# Design review: an antibody Fv against an OmpR family regulator

A helical methionine lay at the heart of this site, surrounded by side chains from both antibody chains and flanked by acidic patches. It belonged to the target, a bacterial DNA-binding response regulator of the OmpR family.

Target sequence: MDLPKSRVLLVEDEAMIAMALEDALTEAGFAVELANDAATAIDQLERGHDKVVAVVTDIRMPGSHSGWDVGRRARELRSDIPVIYCSGDKASEWSAQGVPGSIMLHKPFALAQLITAVSQLVNERSGGIHP

Starting Fv: VH: QVQLQESGAGLVKPSETLSLTCGVAGGSISNYFWSWIRQPPGKGLEWIGEILRSGKAYYNPSLKSRVTISVDTSKSQFSLKLSSVTAADTAVYYCARDDFSFDSDIKYYYWGQGTLVTVSS VL: DIQMTQSPSILSASVGDRVTITCRASQSVKSYVAWYQQKPGKAPTLVIYDSSNLQSGVPSRFSGTESGTEFTLTISSLQPDDFATYYCQQEYRYPFTFGQGTKLEIK

In silico complex, binder last:
Amino acid sequence: MDLPKSRVLLVEDEAMIAMALEDALTEAGFAVELANDAATAIDQLERGHDKVVAVVTDIRMPGSHSGWDVGRRARELRSDIPVIYCSGDKASEWSAQGVPGSIMLHKPFALAQLITAVSQLVNERSGGIHP
Amino acid sequence: QVQLQESGAGLVKPSETLSLTCGVAGGSISNYFWSWIRQPPGKGLEWIGEILRSGKAYYNPSLKSRVTISVDTSKSQFSLKLSSVTAADTAVYYCARDDFSFDSDIKYYYWGQGTLVTVSS
Amino acid sequence: DIQMTQSPSILSASVGDRVTITCRASQSVKSYVAWYQQKPGKAPTLVIYDSSNLQSGVPSRFSGTESGTEFTLTISSLQPDDFATYYCQQEYRYPFTFGQGTKLEIK
């Protein structure tokens, strides 16, 4: 690979879903860093947020932290990180809890919708840098 | 309609590498998970690992240091290598397709017939 | 690893009986539990997926239920073809672990 791949942080507690999402993102040309809970995702962001071009996170996961916490921490560390939430929850939680300029994908969604959302937000922020 | 068939040597010496191939007929490799599972004679099933068409693989931690799963999409095959085998690795080895679909949680498992691999001097 | 503890290990029953096999996960696996039937010398075949969904082609006398971390396979009226070994499996977290199996035998 001639160029470093753009790295997406994927936060998903369900193994089959995580693999399907990771596979789709990888086929689209992204490097993927996987976390299977919010606390792990926050630790990964604290150690390497400068290498992350987008955060894709499920909202409800086991443990004391949620995808809302992941999104907020990501923006505390770098205020313009693209954030995409994946949930079956009501849109009202997103308006109160979601970070500005984020996208919510409602489950079930097509994998192509995820790829489009990631690519769009990454392009808008980066001025056209692609994986 | 989809058919899976394991092939490889049925006898492997201790400390050597067990190597199996699963041929896939009656369908293409697509948005599926391709798995290896084993069953020691008279005992239960153990998940070894699985691989997606992209080549990304996931392994049982108990075997991770010794196992490799790979896929060859041009031949519609995927394979298992297990290094440094002992008698404890004697088992019937099955390949399988997990028909997980992200947008509908429907799962269909197609299994091969299984092949016995004996680890013996 | 998530352990799947299956009981009983052996179940003796007669044709026509209602039988129940139980599998308990060591932690939440949501509904990601499958049930397999295996006859001697054969590969396992899928019976139930996502804890309660009947696989295509499986007779309606088979059913699955869940309560918390407890998962149950029920056969409402045993037929001769149902005598086999049954395994549960969780597919929530790696590694995808199986229960130890329940051998269903003719009484």

All structures and changes in binding were computed, and none was checked by experiment. Antibody residues are marked heavy or light and numbered sequentially along each chain. Each step mutated the template, meaning the best design up to that point.

## 1. Heavy p.Phe33Val

Heavy Phe33, in CDR-H1, rested against target Met16 and Met19. The predicted verdict on valine was strongly destabilizing for binding, and the template was kept. The variant could not be placed reliably on the target. A short, branched side chain probably could not cover both methionines as the ring had.

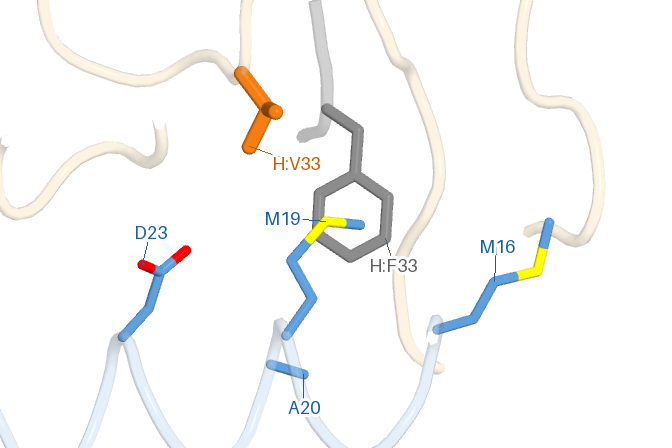
Heavy p.Phe33Val, with the old side chain gray, the new one orange, and target Met16, Met19, Ala20 and Asp23 blue. Dashes in these pictures mark polar contacts in a single prediction; the discussion ignores those that don't recur across predictions.

## 2. Light p.Arg93Gly

Light Arg93, in CDR-L3, hydrogen-bonded to the backbone of target Asp13 and Asn36. With glycine in its place, predicted binding was greatly reduced, and the mutation was dropped. No dependable pose emerged. Losing the side chain presumably removed those bonds and may also have loosened the loop.

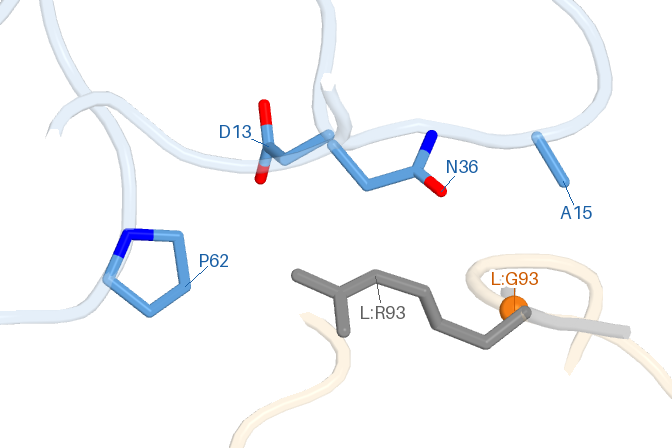
Light p.Arg93Gly near target Asp13, Ala15, Asn36 and Pro62.

## 3. Light p.Arg93Tyr

The same arginine, with its bonds to the target backbone, was next exchanged for tyrosine. Computed affinity decreased sharply relative to the template, which stood. Again the pose was uncertain. Since a large ring failed as glycine had, the position seemed to need arginine's reach and hydrogen-bond donors more than bulk.

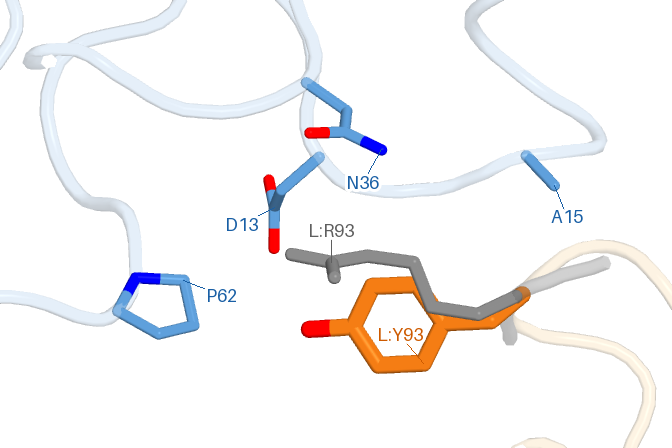
Light p.Arg93Tyr laid onto the template's pose, with target Asp13, Ala15, Asn36 and Pro62.

## 4. Heavy p.Tyr58Asp

This step looked at aspartate in place of heavy Tyr58, a CDR-H2 residue that touched target Met19 and hydrogen-bonded to target Glu22. The predicted call was enhanced binding, and the variant became the template.

Heavy Asp58 only grazed target Met19, but heavy Lys56 gained contact with target Asp23, and heavy Phe102 formed a main-chain hydrogen bond with the backbone of target Phe109. The smaller residue may have let the Fv settle more favorably elsewhere.

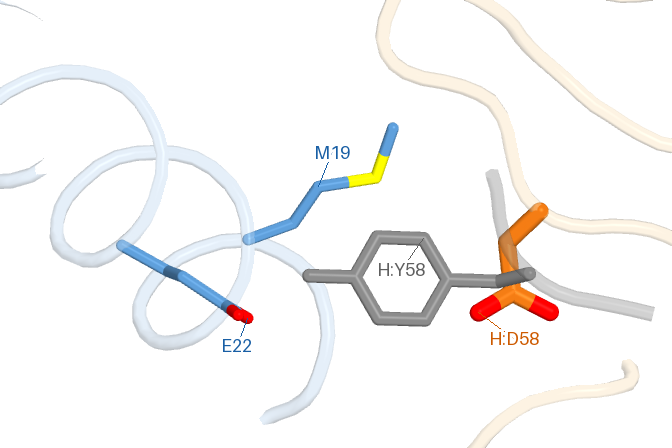
Heavy p.Tyr58Asp beside target Met19 and Glu22.

## 5. Light p.Ser51Ala

Light Ser51, in CDR-L2, had no lasting contact with the target. For the alanine variant, the modelled interface bound about as before, so serine stayed. Alanine was equally uninvolved, which likely explained why the hydroxyl mattered so little.

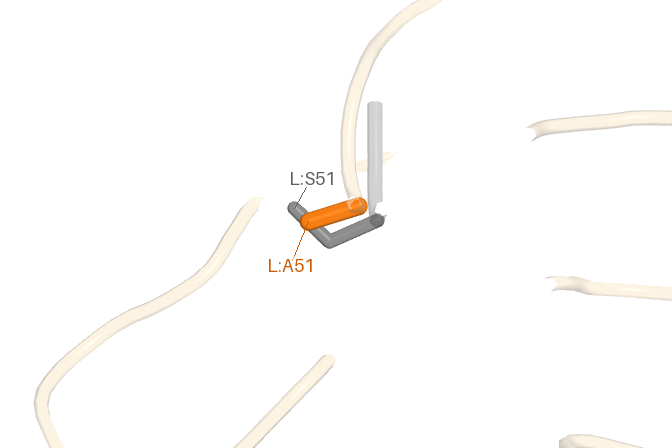
Light p.Ser51Ala, with no target residue close enough to draw.

## 6. Heavy p.Leu52Tyr

Here it was heavy Leu52, lying against target Met19 and Asp23 from CDR-H2, that became tyrosine. Predicted binding worsened greatly, and leucine was retained.

The ring kept both partners and added target Ala20, while light Ser28 and Lys30 reached target Pro62. However, heavy Ser54 lost its hydrogen bond to target Asp23, and heavy Lys56 its packing against target Glu22 and Asp23. The extra bulk probably pushed these neighbors off the helix.

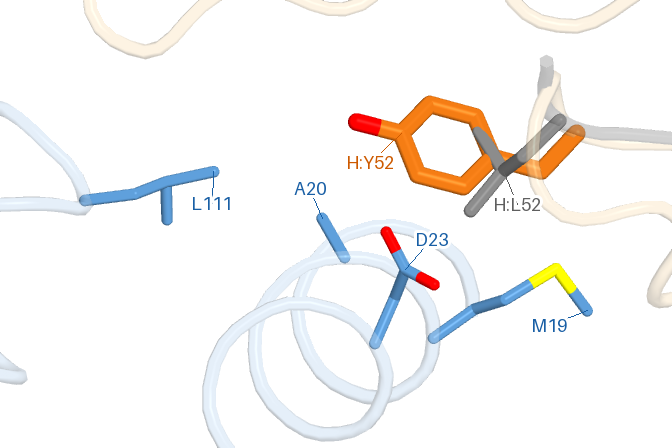
Heavy p.Leu52Tyr with target Met19, Ala20, Asp23 and Leu111.

## 7. Heavy p.Asp103Thr

Heavy Asp103, in CDR-H3, merely brushed target Pro108, Phe109 and Ala110. The computed verdict on threonine was severely destabilizing for binding, leaving the template unchanged. No trustworthy pose was obtained, and such faint contacts did not explain the loss. Threonine's branching near the backbone may have disturbed the loop carrying heavy Phe100 and Phe102.

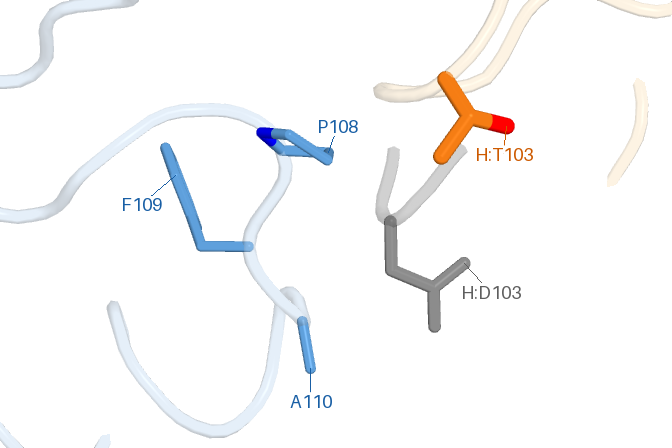
Heavy p.Asp103Thr laid onto the template's pose, with target Pro108, Phe109 and Ala110.

## 8. Heavy p.Asp98Phe

Heavy Asp98, also in CDR-H3, sat against target Met16. With phenylalanine substituted, binding was predicted to be enhanced, and the mutation was carried forward. The ring met the same methionine, with no contacts gained elsewhere. A nonpolar face likely suited that thioether better than a carboxylate, which is costly to strip of water.

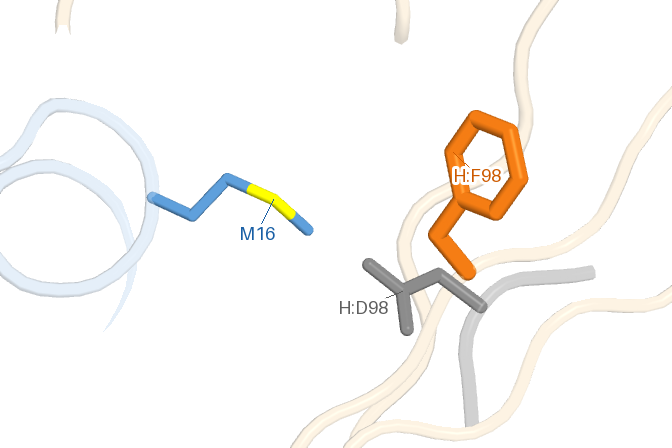
Heavy p.Asp98Phe beside target Met16.

## 9. Light p.Tyr32Asp

Light Tyr32, in CDR-L1, leaned on target Glu14. Following its mutation to aspartate, modelled affinity increased, and this variant took over as template.

Light Asp32 put a negative charge near target Glu14, normally a liability, but light Lys30 regained a salt bridge to that glutamate. Removing the ring perhaps gave the lysine better access, although the contacts explained the gain only partly.

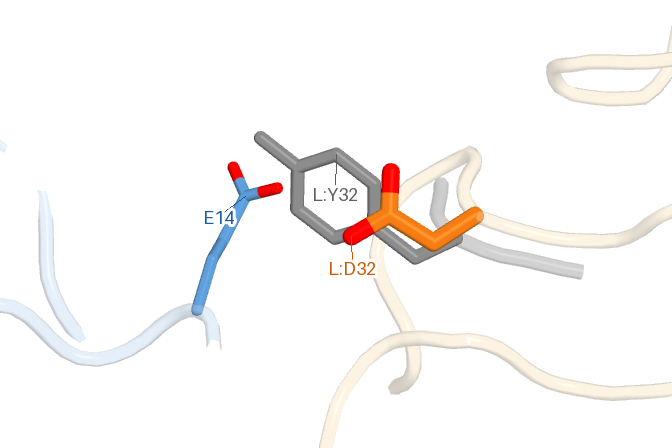
Light p.Tyr32Asp beside target Glu14.

## 10. Light p.Tyr94Lys

Lysine was examined in place of light Tyr94, which contacted target Ala15 and Met19 from CDR-L3. The prediction called for stronger binding, and the mutation joined the template.

Lysine kept both contacts, presumably through its aliphatic stem. Heavy Arg53 gained a salt bridge to target Asp23, heavy Glu50 met target Met19, and heavy Leu52 shifted from target Asp23 to Glu22. Heavy Ser54 lost its bond to target Asp23, and heavy Lys56 left target Met19. The benefit may have come from this rearrangement of CDR-H2, or from adding positive charge near an acidic surface.

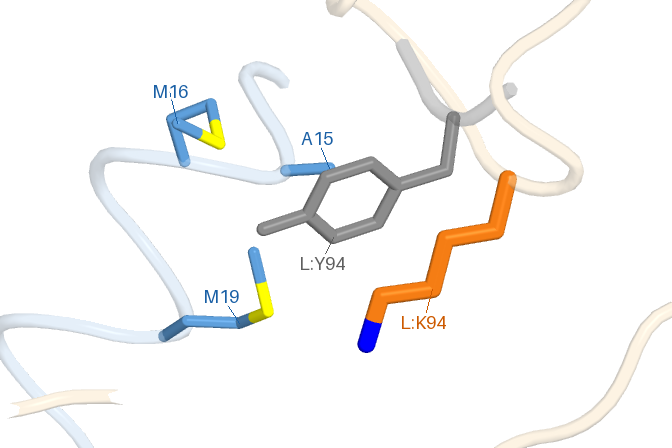
Light p.Tyr94Lys with target Ala15, Met16 and Met19.

## 11. Heavy p.Arg53Ser

Heavy Arg53, in CDR-H2, formed salt bridges with target Asp23 and Glu27. For the serine variant, the modelled interface bound worse, so arginine remained. Serine hydrogen-bonded to target Asp23, and heavy Asp103 settled against target Ala110, but these apparently could not replace the charge pairing.

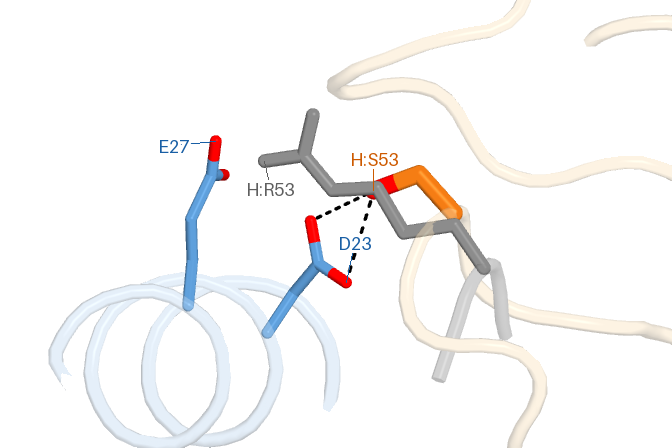
Heavy p.Arg53Ser near target Asp23 and Glu27.

## 12. Light p.Phe96Ile

It was light Phe96, spanning target Ala15, Met16 and Met19 from CDR-L3, that changed to isoleucine. Computed binding worsened, and the template stood.

Isoleucine reached only target Met16, which heavy Glu50 now also touched. Heavy Leu52 and Ser54 returned to target Asp23, while heavy Arg53 lost its salt bridge there and its packing against target Glu27. The broad ring seemed both to cover the nonpolar patch and to support the fit of CDR-H2.

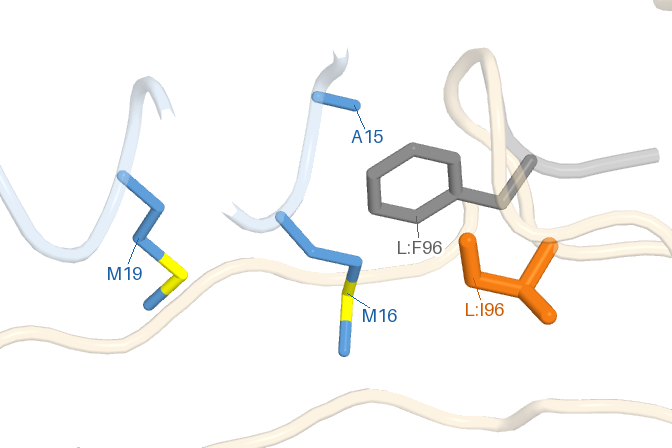
Light p.Phe96Ile with target Ala15, Met16 and Met19.

## 13. Heavy p.Phe100Tyr

Heavy Phe100, in CDR-H3, lay across target Met16, Ile17 and Ala20. The predicted verdict on tyrosine was roughly neutral for binding, and it was not adopted. Tyrosine held target Ile17 and Ala20 but lost Met16, suggesting that the shared ring preserved enough of the packing.

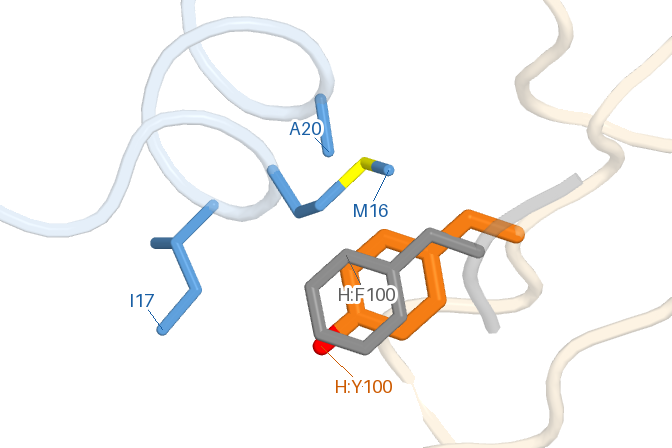
Heavy p.Phe100Tyr with target Met16, Ile17 and Ala20.

## 14. Heavy p.Asp103Glu

Heavy Asp103 still skimmed target Pro108, Phe109 and Ala110. With glutamate there, expected binding was essentially maintained, and aspartate was kept. The longer side chain rested on target Ala110 without evident benefit. Taken with threonine's result, this suggested that negative charge, or a lack of branching near the backbone, mattered more than direct contact.

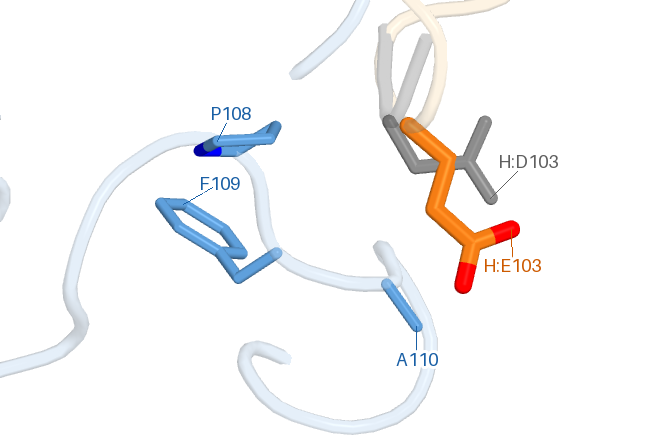
Heavy p.Asp103Glu near target Pro108, Phe109 and Ala110.

## The resulting design and the target's preferences

The best design came from step 10 and combined heavy p.Tyr58Asp and p.Asp98Phe with light p.Tyr32Asp and p.Tyr94Lys. It was predicted to bind far better than the start, through a confidently modelled interface.

Final Fv: VH: QVQLQESGAGLVKPSETLSLTCGVAGGSISNYFWSWIRQPPGKGLEWIGEILRSGKADYNPSLKSRVTISVDTSKSQFSLKLSSVTAADTAVYYCARFDFSFDSDIKYYYWGQGTLVTVSS VL: DIQMTQSPSILSASVGDRVTITCRASQSVKSDVAWYQQKPGKAPTLVIYDSSNLQSGVPSRFSGTESGTEFTLTISSLQPDDFATYYCQQEYRKPFTFGQGTKLEIK

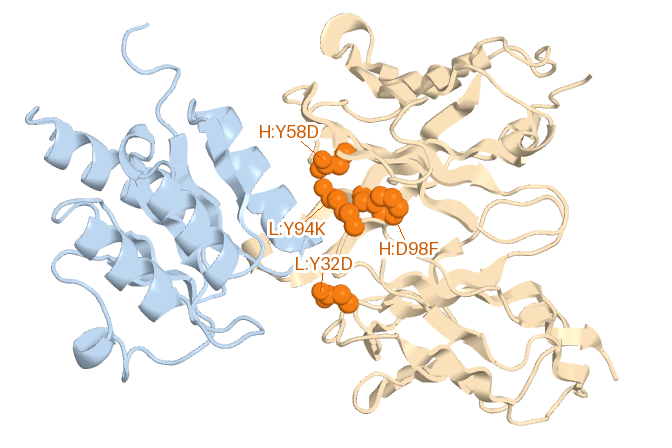
The whole final complex, with the target pale blue, the binder pale orange and side chains differing from the start as orange spheres.

The predictions favored aromatic rings over the nonpolar center: heavy Phe33 and light Phe96 on target Met16 and Met19, and phenylalanine or tyrosine at heavy 100. Heavy Phe102, never varied, covered target Ile17, Leu21, Phe109 and Leu111. Phenylalanine also outranked aspartate at heavy 98, although it was not among the final model's steady contacts.

Around that center, they favored long, positive side chains: heavy Arg53 at target Asp23 and Glu27, light Arg93 at the backbone of target Asn36, and light Lys94 along target Ala15 and Met19. Aspartate was preferred to tyrosine at heavy 58 and light 32, possibly for indirect reasons, and either acidic residue served at heavy 103. The predictions argued against shrinking the rings at heavy 33 and light 96, replacing either arginine, crowding heavy 52 with tyrosine, or putting threonine at heavy 103.